The target is a GNAT family acetyltransferase from Alphaproteobacteria.

Target sequence: MGVSIRAATVADREATVALWEAAGLTRPWNDPRGDFDLALATPTSTILLAEIAAALEGSVMVGFDGHRGWVYYLATAPGCRGQGIGHALMTAAENWLKALGSPKIQLMVRGDNASARGFYNSLGYELQDVVTMGKRF

Starting nanobody, numbered sequentially along the chain: QVQLVESGGGLVQAGGSLRLSCAASRSSFSFDLWGWYRQAPGKQRELVADILPSGSTNYADSVKGRFTIARDNAKNTAYLQMNSLKPEDTAVYYCNAFRLGGDVRQLWGQGTQVTVSS

Computed backbone of the complex, before any changes:
């Protein structure tokens, strides 16, 4: 059974947020429904969904800031590990960005998350020798 | 429903050439980006080449100078010309097509075997 990729619509908000929560990607200081809505409303970003037999099994948020492509909220359903859903989503995010003209795709992984680093390394992503700096508004 | 159909694979001696084709089953459905990927036994699927809407092309380092990707929009078809083949090029080759816009779509072919004998 193959993985099908499509873009999210507003009808997908609750199912997608539920997937993010189940994947442990939400935090008390974030607004995941707001994040979903902003991603769809921004012309250079979207949310891609992975389905198996019409069931939502994964998602990735992808955006182009005019310089680089970025991904956030890569989630797979807990029962679907090993089915290549993450690989399918990242390939689709890469294609989405390439079609928009992005020269590069980037993401941030917590320093202590060896599992995520291993996953992205297996897809050809390289660790960059930089840190991020942020300021909350 | 649109499908991608690969052809042109087979067995070839090292140093030989093959030309892969990938045709969409419905000519009225257009794609923005075409790519070729390959997967050798026990390896992850890797990008070999892609061709962007602009006509710009990208190649994996291992195939630069030997492989050429092309597209024919009128035939809704992509091609991969593979020259100077090496045993290391042995893999199943997959066509990938991507449609940007309101109806985002990504399709994969079922794969065609390329075997390069030494």
């Amino acid at each position: 059974m193959g993985v099908s990729i499509r873009a999210a619509t507003v009808a997908d908000r609750e199912a997608t947020v539920a997937l993010w929560e189940a994947a442990g990607l939400t935090r008390p200081w974030n607004d995941p429904r707001g994040d979903f809505d902003l991603a769809l409303a921004t012309p250079t970003s979207t949310i891609l969904l992975a389905e198996i037999a019409a069931a939502l099994e994964g998602s990735v948020m992808v955006g182009f800031d005019g310089h680089r492509g970025w991904v956030y909220y890569l989630a797979t359903a807990p029962g679907c590990r090993g089915q290549g859903i993450g690989h399918a989503l990242m390939t689709a995010a890469e294609n989405w960005l390439k079609a928009l003209g992005s020269p590069k795709i980037q993401l941030m992984v917590r320093g202590d998350n060896a599992s995520a680093r291993g996953f992205y390394n297996s897809l050809g992503y390289e660790l960059q020798d930089v840190v991020t700096m942020g300021k909350r508004f | 429903q649109v499908q991608l159909v690969e052809s042109g694979g087979g067995l070839v001696q090292a140093g030989g050439s093959l030309r892969l084709s990938c045709a969409a089953s419905r000519s009225s459905f257009s794609f923005d980006l075409w790519g070729w990927y390959r997967q050798a036994p026990g390896k992850q699927r890797e990008l070999v080449a892609d061709i962007l809407p602009s006509g710009s092309t990208n190649y994996a380092d291992s195939v630069k100078g030997r492989f050429t990707i092309a597209r024919d929009n009128a035939k809704n078809t992509a091609y991969l010309q593979m020259n100077s083949l090496k045993p290391e090029d042995t893999a199943v080759y997959y066509c990938n097509a991507f449609r940007l816009g309101g109806d985002v779509r990504q399709l994969w072919g079922q794969g065609t075997q390329v075997t390069v004998s030494s």

Every structure and every effect on binding here is computed, from a model's judgment of the predicted interface, and none is measured.

## Step 1: Two isoleucines

The nanobody's L33, in CDR1, rests against the target's K98, while its F98, in CDR3, covers the target's helical residues N95, W96 and A99. What happens with L33→I and F98→I?

The variant is predicted to bind far worse, and the model cannot place it reliably. Isoleucine branches close to the backbone and lacks a flat ring, so either mutation could spoil the fit. The starting design remains the baseline.

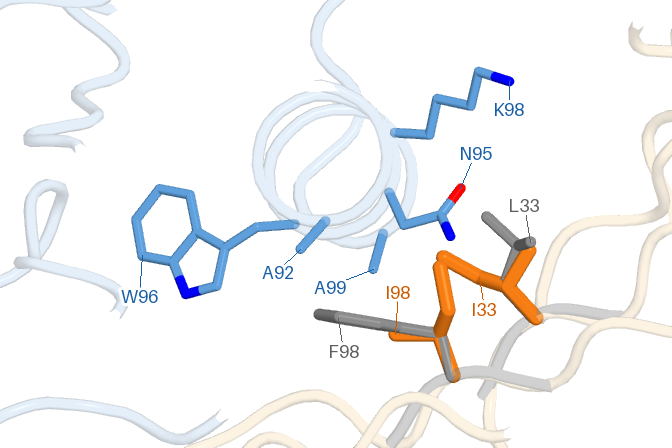
L33→I and F98→I overlaid on the earlier pose near target N95, W96 and K98, with old side chains gray, new ones orange and target residues blue. Throughout, dashed lines are the polar contacts of just the one model drawn; the text follows the consensus of the predictions, so the two can differ.

## Step 2: Positions 28 and 106

S28 in CDR1 has no lasting target contact, whereas Q106 in CDR3 touches the target's A92 and hydrogen-bonds to its N95. How do S28→T and Q106→D fare?

Together they are predicted to be beneficial, and both enter the baseline. T28 still has no regular partner, and D106 trades the helix contacts for the target's I5, on a strand. These contacts do not explain the gain, and neither mutation can claim it alone.

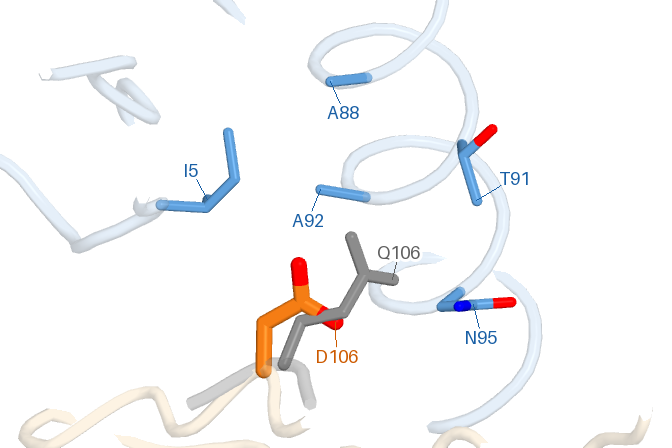
Q106→D beside target I5, A92 and N95.

## Step 3: Methionine at 98

The binder's F98 now lies against the target's A92, N95 and W96. What does F98→M do?

Binding is predicted to be worse, so phenylalanine stays. Methionine reaches the same three residues. Elsewhere, the binder's P53 picks up target A99 and its D106 picks up A92, while its W108 loses T91. A flexible chain probably fills this site less snugly than a rigid aromatic ring.

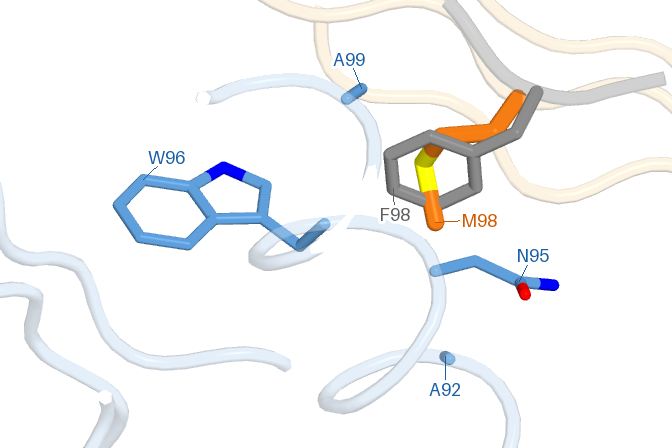
F98→M against target A92, N95 and W96.

## Step 4: Neighbors in CDR1

D32 only grazes the target's A99, and L33 meets the target's N95 and K98. Where do D32→N and L33→P lead?

They are predicted to be strongly deleterious and are dropped. No dependable complex emerges. Proline removes a backbone NH and may distort the end of CDR1, though the lost charge at 32 could also matter.

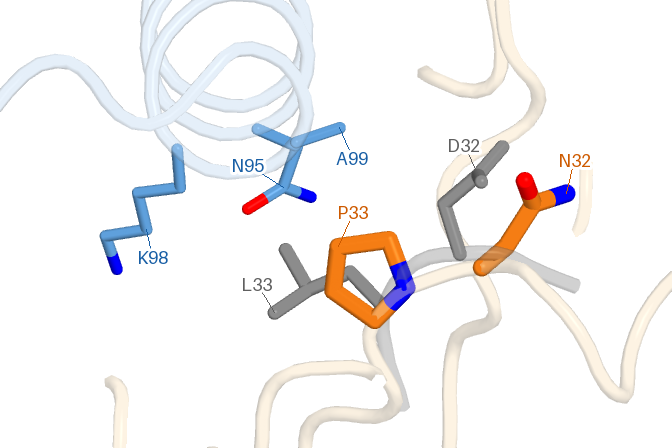
D32→N and L33→P laid onto the earlier pose near target N95, K98 and A99.

## Step 5: Valine and glycine

L33 still sits by the target's N95 and K98, and D106 by its I5. What comes of L33→V with D106→G?

This design is predicted to bind much worse, with no trustworthy pose, and the baseline holds. Glycine removes the side chain that met I5 and may loosen CDR3, but a paired change cannot establish that.

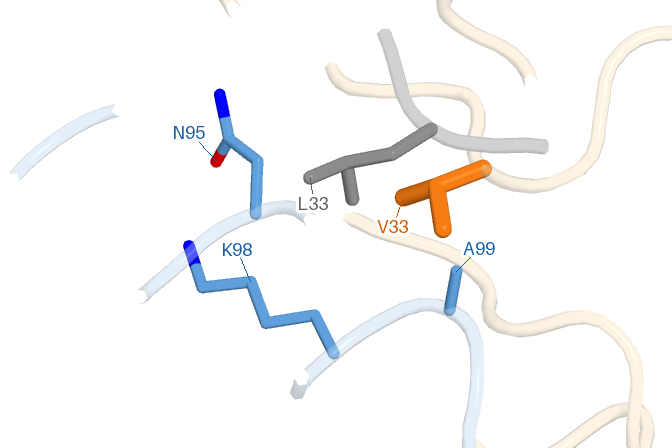
L33→V near target N95, K98 and A99.

## Step 6: Around the target's lysine

D50 in CDR2 forms a salt bridge with the target's K98, which L33 also touches. How does the interface respond to L33→Y and D50→Q?

The pair is predicted to be highly deleterious and is discarded. The binder's placement becomes uncertain. Glutamine cannot balance the lysine's positive charge, and tyrosine adds bulk beside it, so there are two plausible causes.

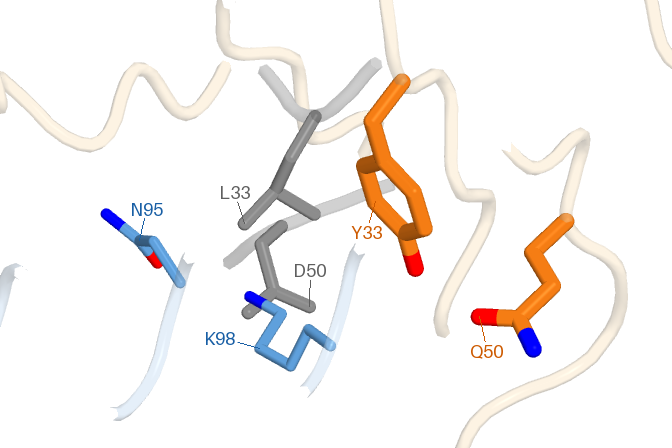
L33→Y and D50→Q with target N95 and K98.

## Step 7: Branching in CDR3

The binder's F98 covers target A92, N95 and W96, and the binder's L100 touches target W96, A99 and L100. What about F98→V and L100→I?

Much worse binding is predicted, without a credible docking, so neither is kept. Both residues stay hydrophobic, but valine is probably too short to replace the ring. Isoleucine's share is unknown.

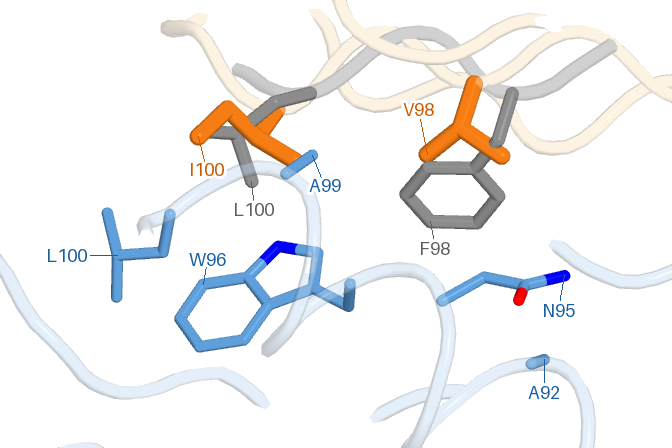
F98→V and L100→I facing target N95, W96 and A99.

## Step 8: Tyrosine alone

Suppose L33, next to the target's N95 and K98, changes while D50 stays. What does L33→Y do by itself?

It too is predicted to bind far worse, and leucine remains. The model finds no convincing pose even with the aspartate available. The large ring likely crowds the helix, and step 6 therefore tells us little about D50.

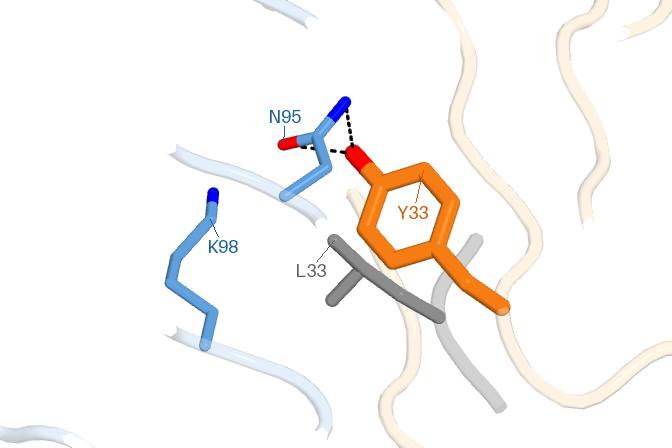
L33→Y beside target N95 and K98.

## Step 9: Two tryptophans

D50 pairs with the target's K98, and the binder's L100 leans on target W96, A99 and L100. What follows from D50→W and L100→W?

The combination is predicted to be severely deleterious, leaving the baseline unchanged. No reliable arrangement is found. The salt bridge can no longer form, and either bulky ring might hold the two proteins apart.

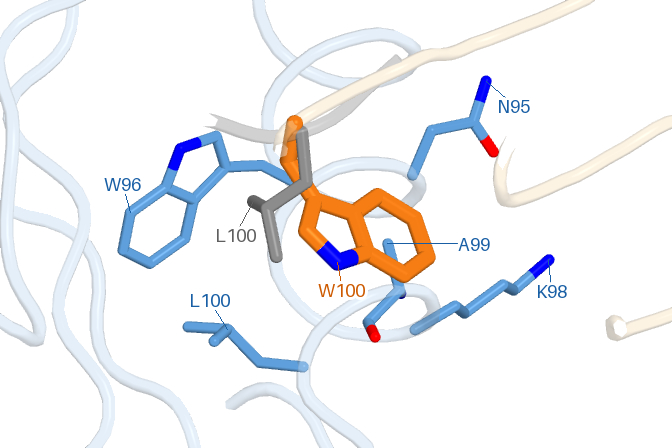
L100→W superimposed on the earlier pose near target W96, A99 and L100.

## Step 10: Helix and strands

V104 in CDR3 touches the target's strand residues A7 and L48, while F98 meets its helix at A92, N95 and W96. How do F98→I and V104→R turn out?

The variant is predicted to bind far worse and is set aside, its position unresolved. Arginine brings charge to a nonpolar patch near the target's own R6. However, F98→I also appeared in step 1, so losing the ring may be enough.

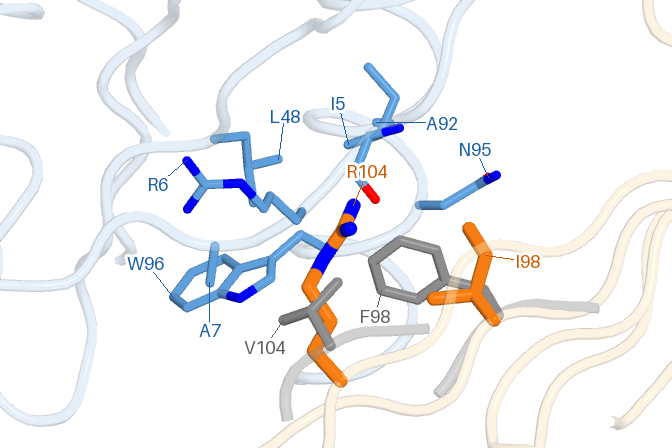
F98→I and V104→R overlaid on the earlier pose near target R6, A7, L48 and W96.

## Step 11: Phenylalanine at 52

L52 in CDR2 just brushes the target's K98. What is the effect of L52→F?

The mutation is predicted to be deleterious and is not adopted. F52 actually makes fuller contact with the lysine, so the contacts do not account for the loss. Perhaps the ring disturbs how that lysine sits among its other partners.

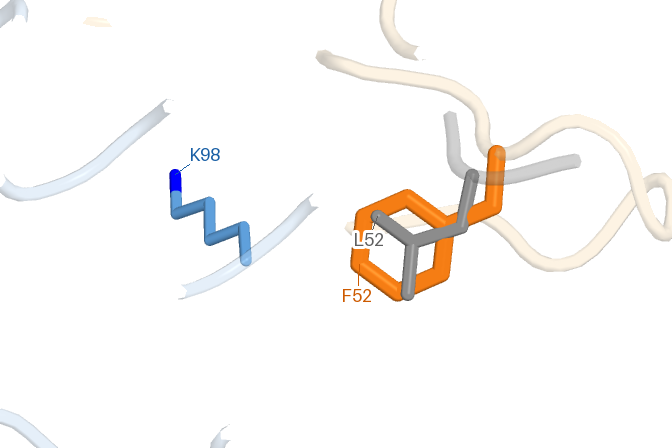
L52→F next to target K98.

## Step 12: Two aliphatic side chains

D50 holds the salt bridge to target K98, and the binder's F98 spans target A92, N95 and W96. What should we expect from D50→V with F98→L?

Predicted binding is much worse, and both are rejected. The model settles on no clear pose. Removing the charge partner and the aromatic ring together probably weakens two anchors on the same helix, though their effects cannot be separated.

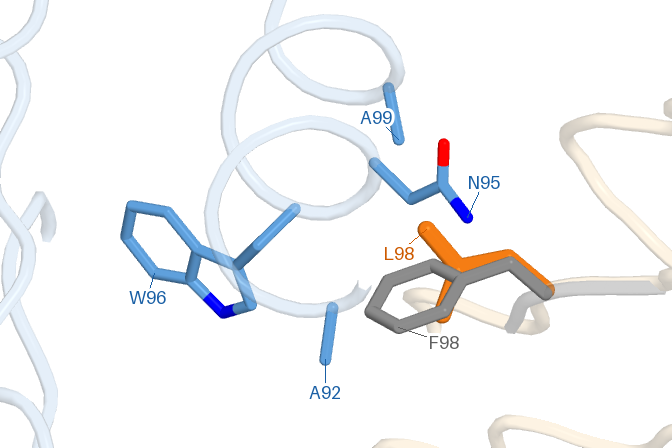
F98→L laid onto the earlier pose by target A92, N95 and W96.

## Step 13: Swapping leucine and valine

L33 contacts the target's N95 and K98, and V104 contacts its A7 and L48. What happens when L33→V accompanies V104→L?

This design is predicted to bind better and becomes the baseline. V33 meets target K98 and A99, L104 meets R6 and A7, and the binder's P53 gains A99. A shorter residue at the helix and a longer one at the strand may seat the binder more comfortably. Neither mutation is isolated, but valine at 33 can evidently be accommodated, which points toward D106→G in step 5.

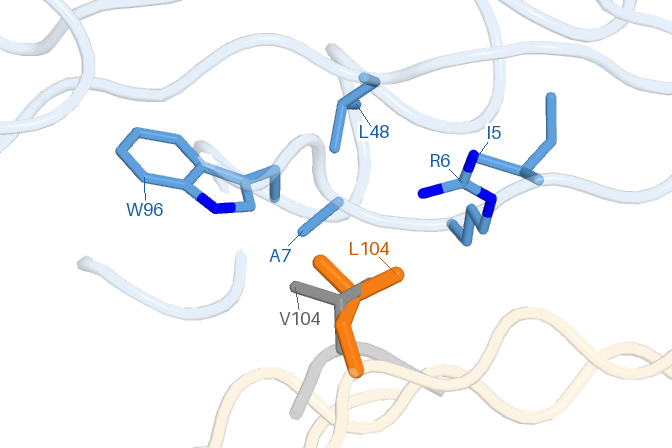
V104→L near target R6, A7 and L48.

## Step 14: Alanine at 100

The binder's L100 touches three target residues: W96, A99 and L100. How does L100→A compare?

It is predicted to be beneficial and is carried forward. Alanine retains only the contact with W96. The leucine may have been crowding the helix, or costing CDR3 its preferred shape. A residue that touches more of the target does not necessarily fit it better.

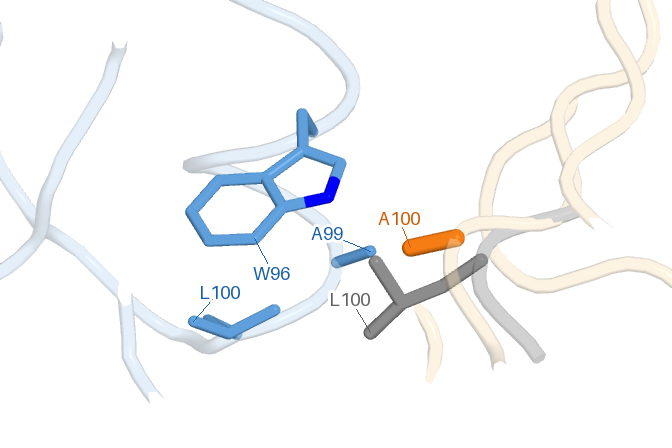
L100→A with target W96, A99 and L100.

## Step 15: Two leucines

P53 in CDR2 rests on the target's A99, and R105 in CDR3 has no consistent partner. What do P53→L and R105→L bring?

They are predicted to be roughly neutral, so the baseline stands. Neither leucine engages the target steadily. The binder's V33 loses target K98 and A99, while its L104 gains I5. The proline's contact seems dispensable, perhaps because gains and losses offset each other.

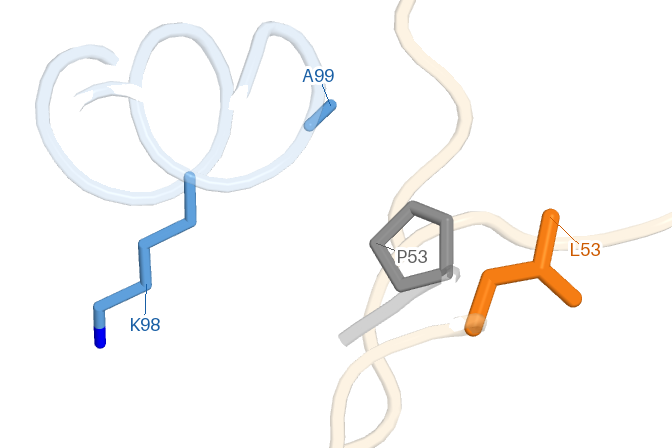
P53→L near target K98 and A99.

## Step 16: Polar residues in CDR2

L52 now sits against the target's K98, while S56 makes no sustained contact. Where do L52→T and S56→K leave us?

The variant is predicted to bind about as well as the baseline and is not retained. T52 only skims the lysine, and K56 lightly touches the target's P103. Close packing at 52 appears to be optional.

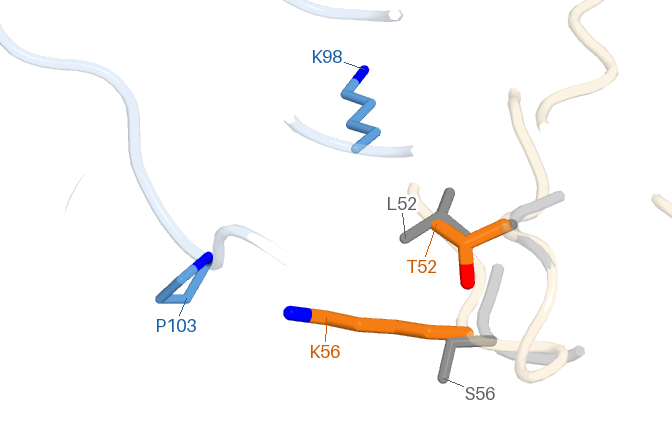
L52→T and S56→K with target K98 and P103.

## Step 17: Longer side chains at 33 and 96

V33 touches the target's K98 and A99, and N96 in CDR3 hydrogen-bonds to the target's N95. What is the result of V33→L and N96→Q?

The pair is predicted to bind far worse and is abandoned. Q96 keeps the hydrogen bond, while L33 touches only N95. Two longer side chains may push the helix out of register. Leucine served at 33 in earlier baselines, which casts suspicion on glutamine without proving it responsible.

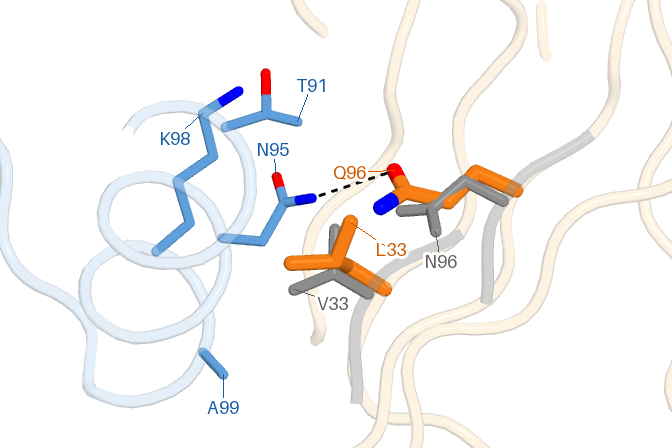
V33→L and N96→Q near target N95, K98 and A99.

## Step 18: Acids in CDR2

L52 lies against the target's positively charged K98, and P53 against its A99. How do L52→E and P53→D play out?

They are predicted to be strongly deleterious and are not kept. The complex cannot be modelled with confidence. Since D50 already pairs with the lysine, additional acids may repel one another or pay a price for burial near nonpolar A99.

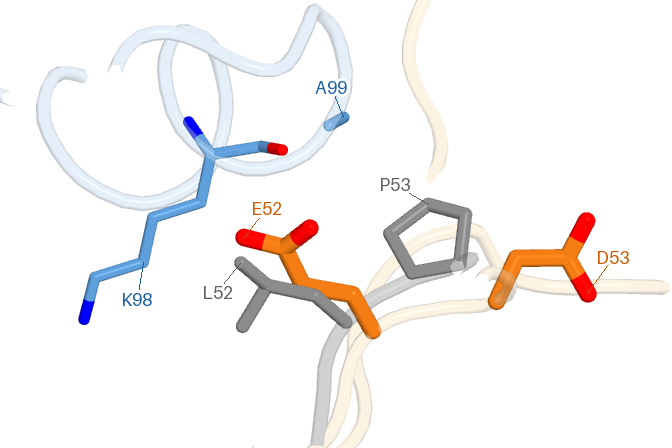
L52→E and P53→D overlaid on the earlier pose at target K98 and A99.

## What this target wants

The best design is the one from step 14, carrying S28→T, L33→V, L100→A, V104→L and Q106→D. It is predicted to bind far better than the start, with a confidently modelled interface.

Final sequence: QVQLVESGGGLVQAGGSLRLSCAASRSTFSFDVWGWYRQAPGKQRELVADILPSGSTNYADSVKGRFTIARDNAKNTAYLQMNSLKPEDTAVYYCNAFRAGGDLRDLWGQGTQVTVSS

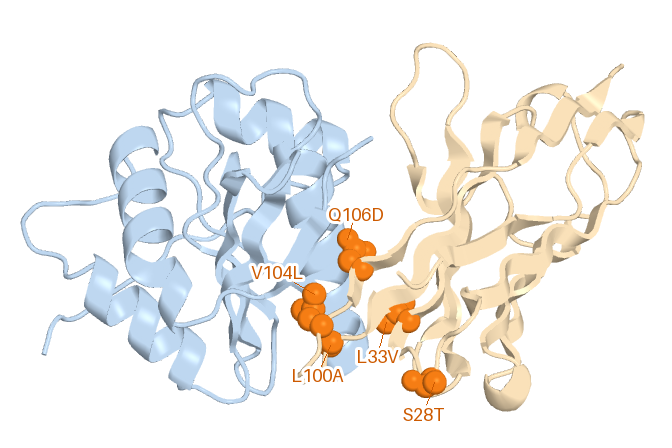
The final complex, with the target pale blue, the binder pale orange and side chains that differ from the start as orange spheres.

The predictions favor a binder fitted closely to the target's helix from T91 to A99. Keep phenylalanine at binder position 98, against target A92, N95 and W96, since every variant replacing it ranks lower. Keep D50 opposite target K98 and N96 opposite target N95, although neither is tested alone. Small nonpolar residues suit the flanks: valine at 33 and alanine at 100.

Beyond that core, the favored design sets L104 against the target's R6 and A7, and D106 against its I5. The framework's Y37 and W108 meet target T91, with W108 also reaching M1.

Avoid aromatic bulk at 33 and 52, and paired acids at 52 and 53. Treat glycine at 106, arginine at 104 and glutamine at 96 with caution, as each appears only in a poorly ranked pair. Throughout, the predictions favor side chains of the right size and shape over those that simply add contact.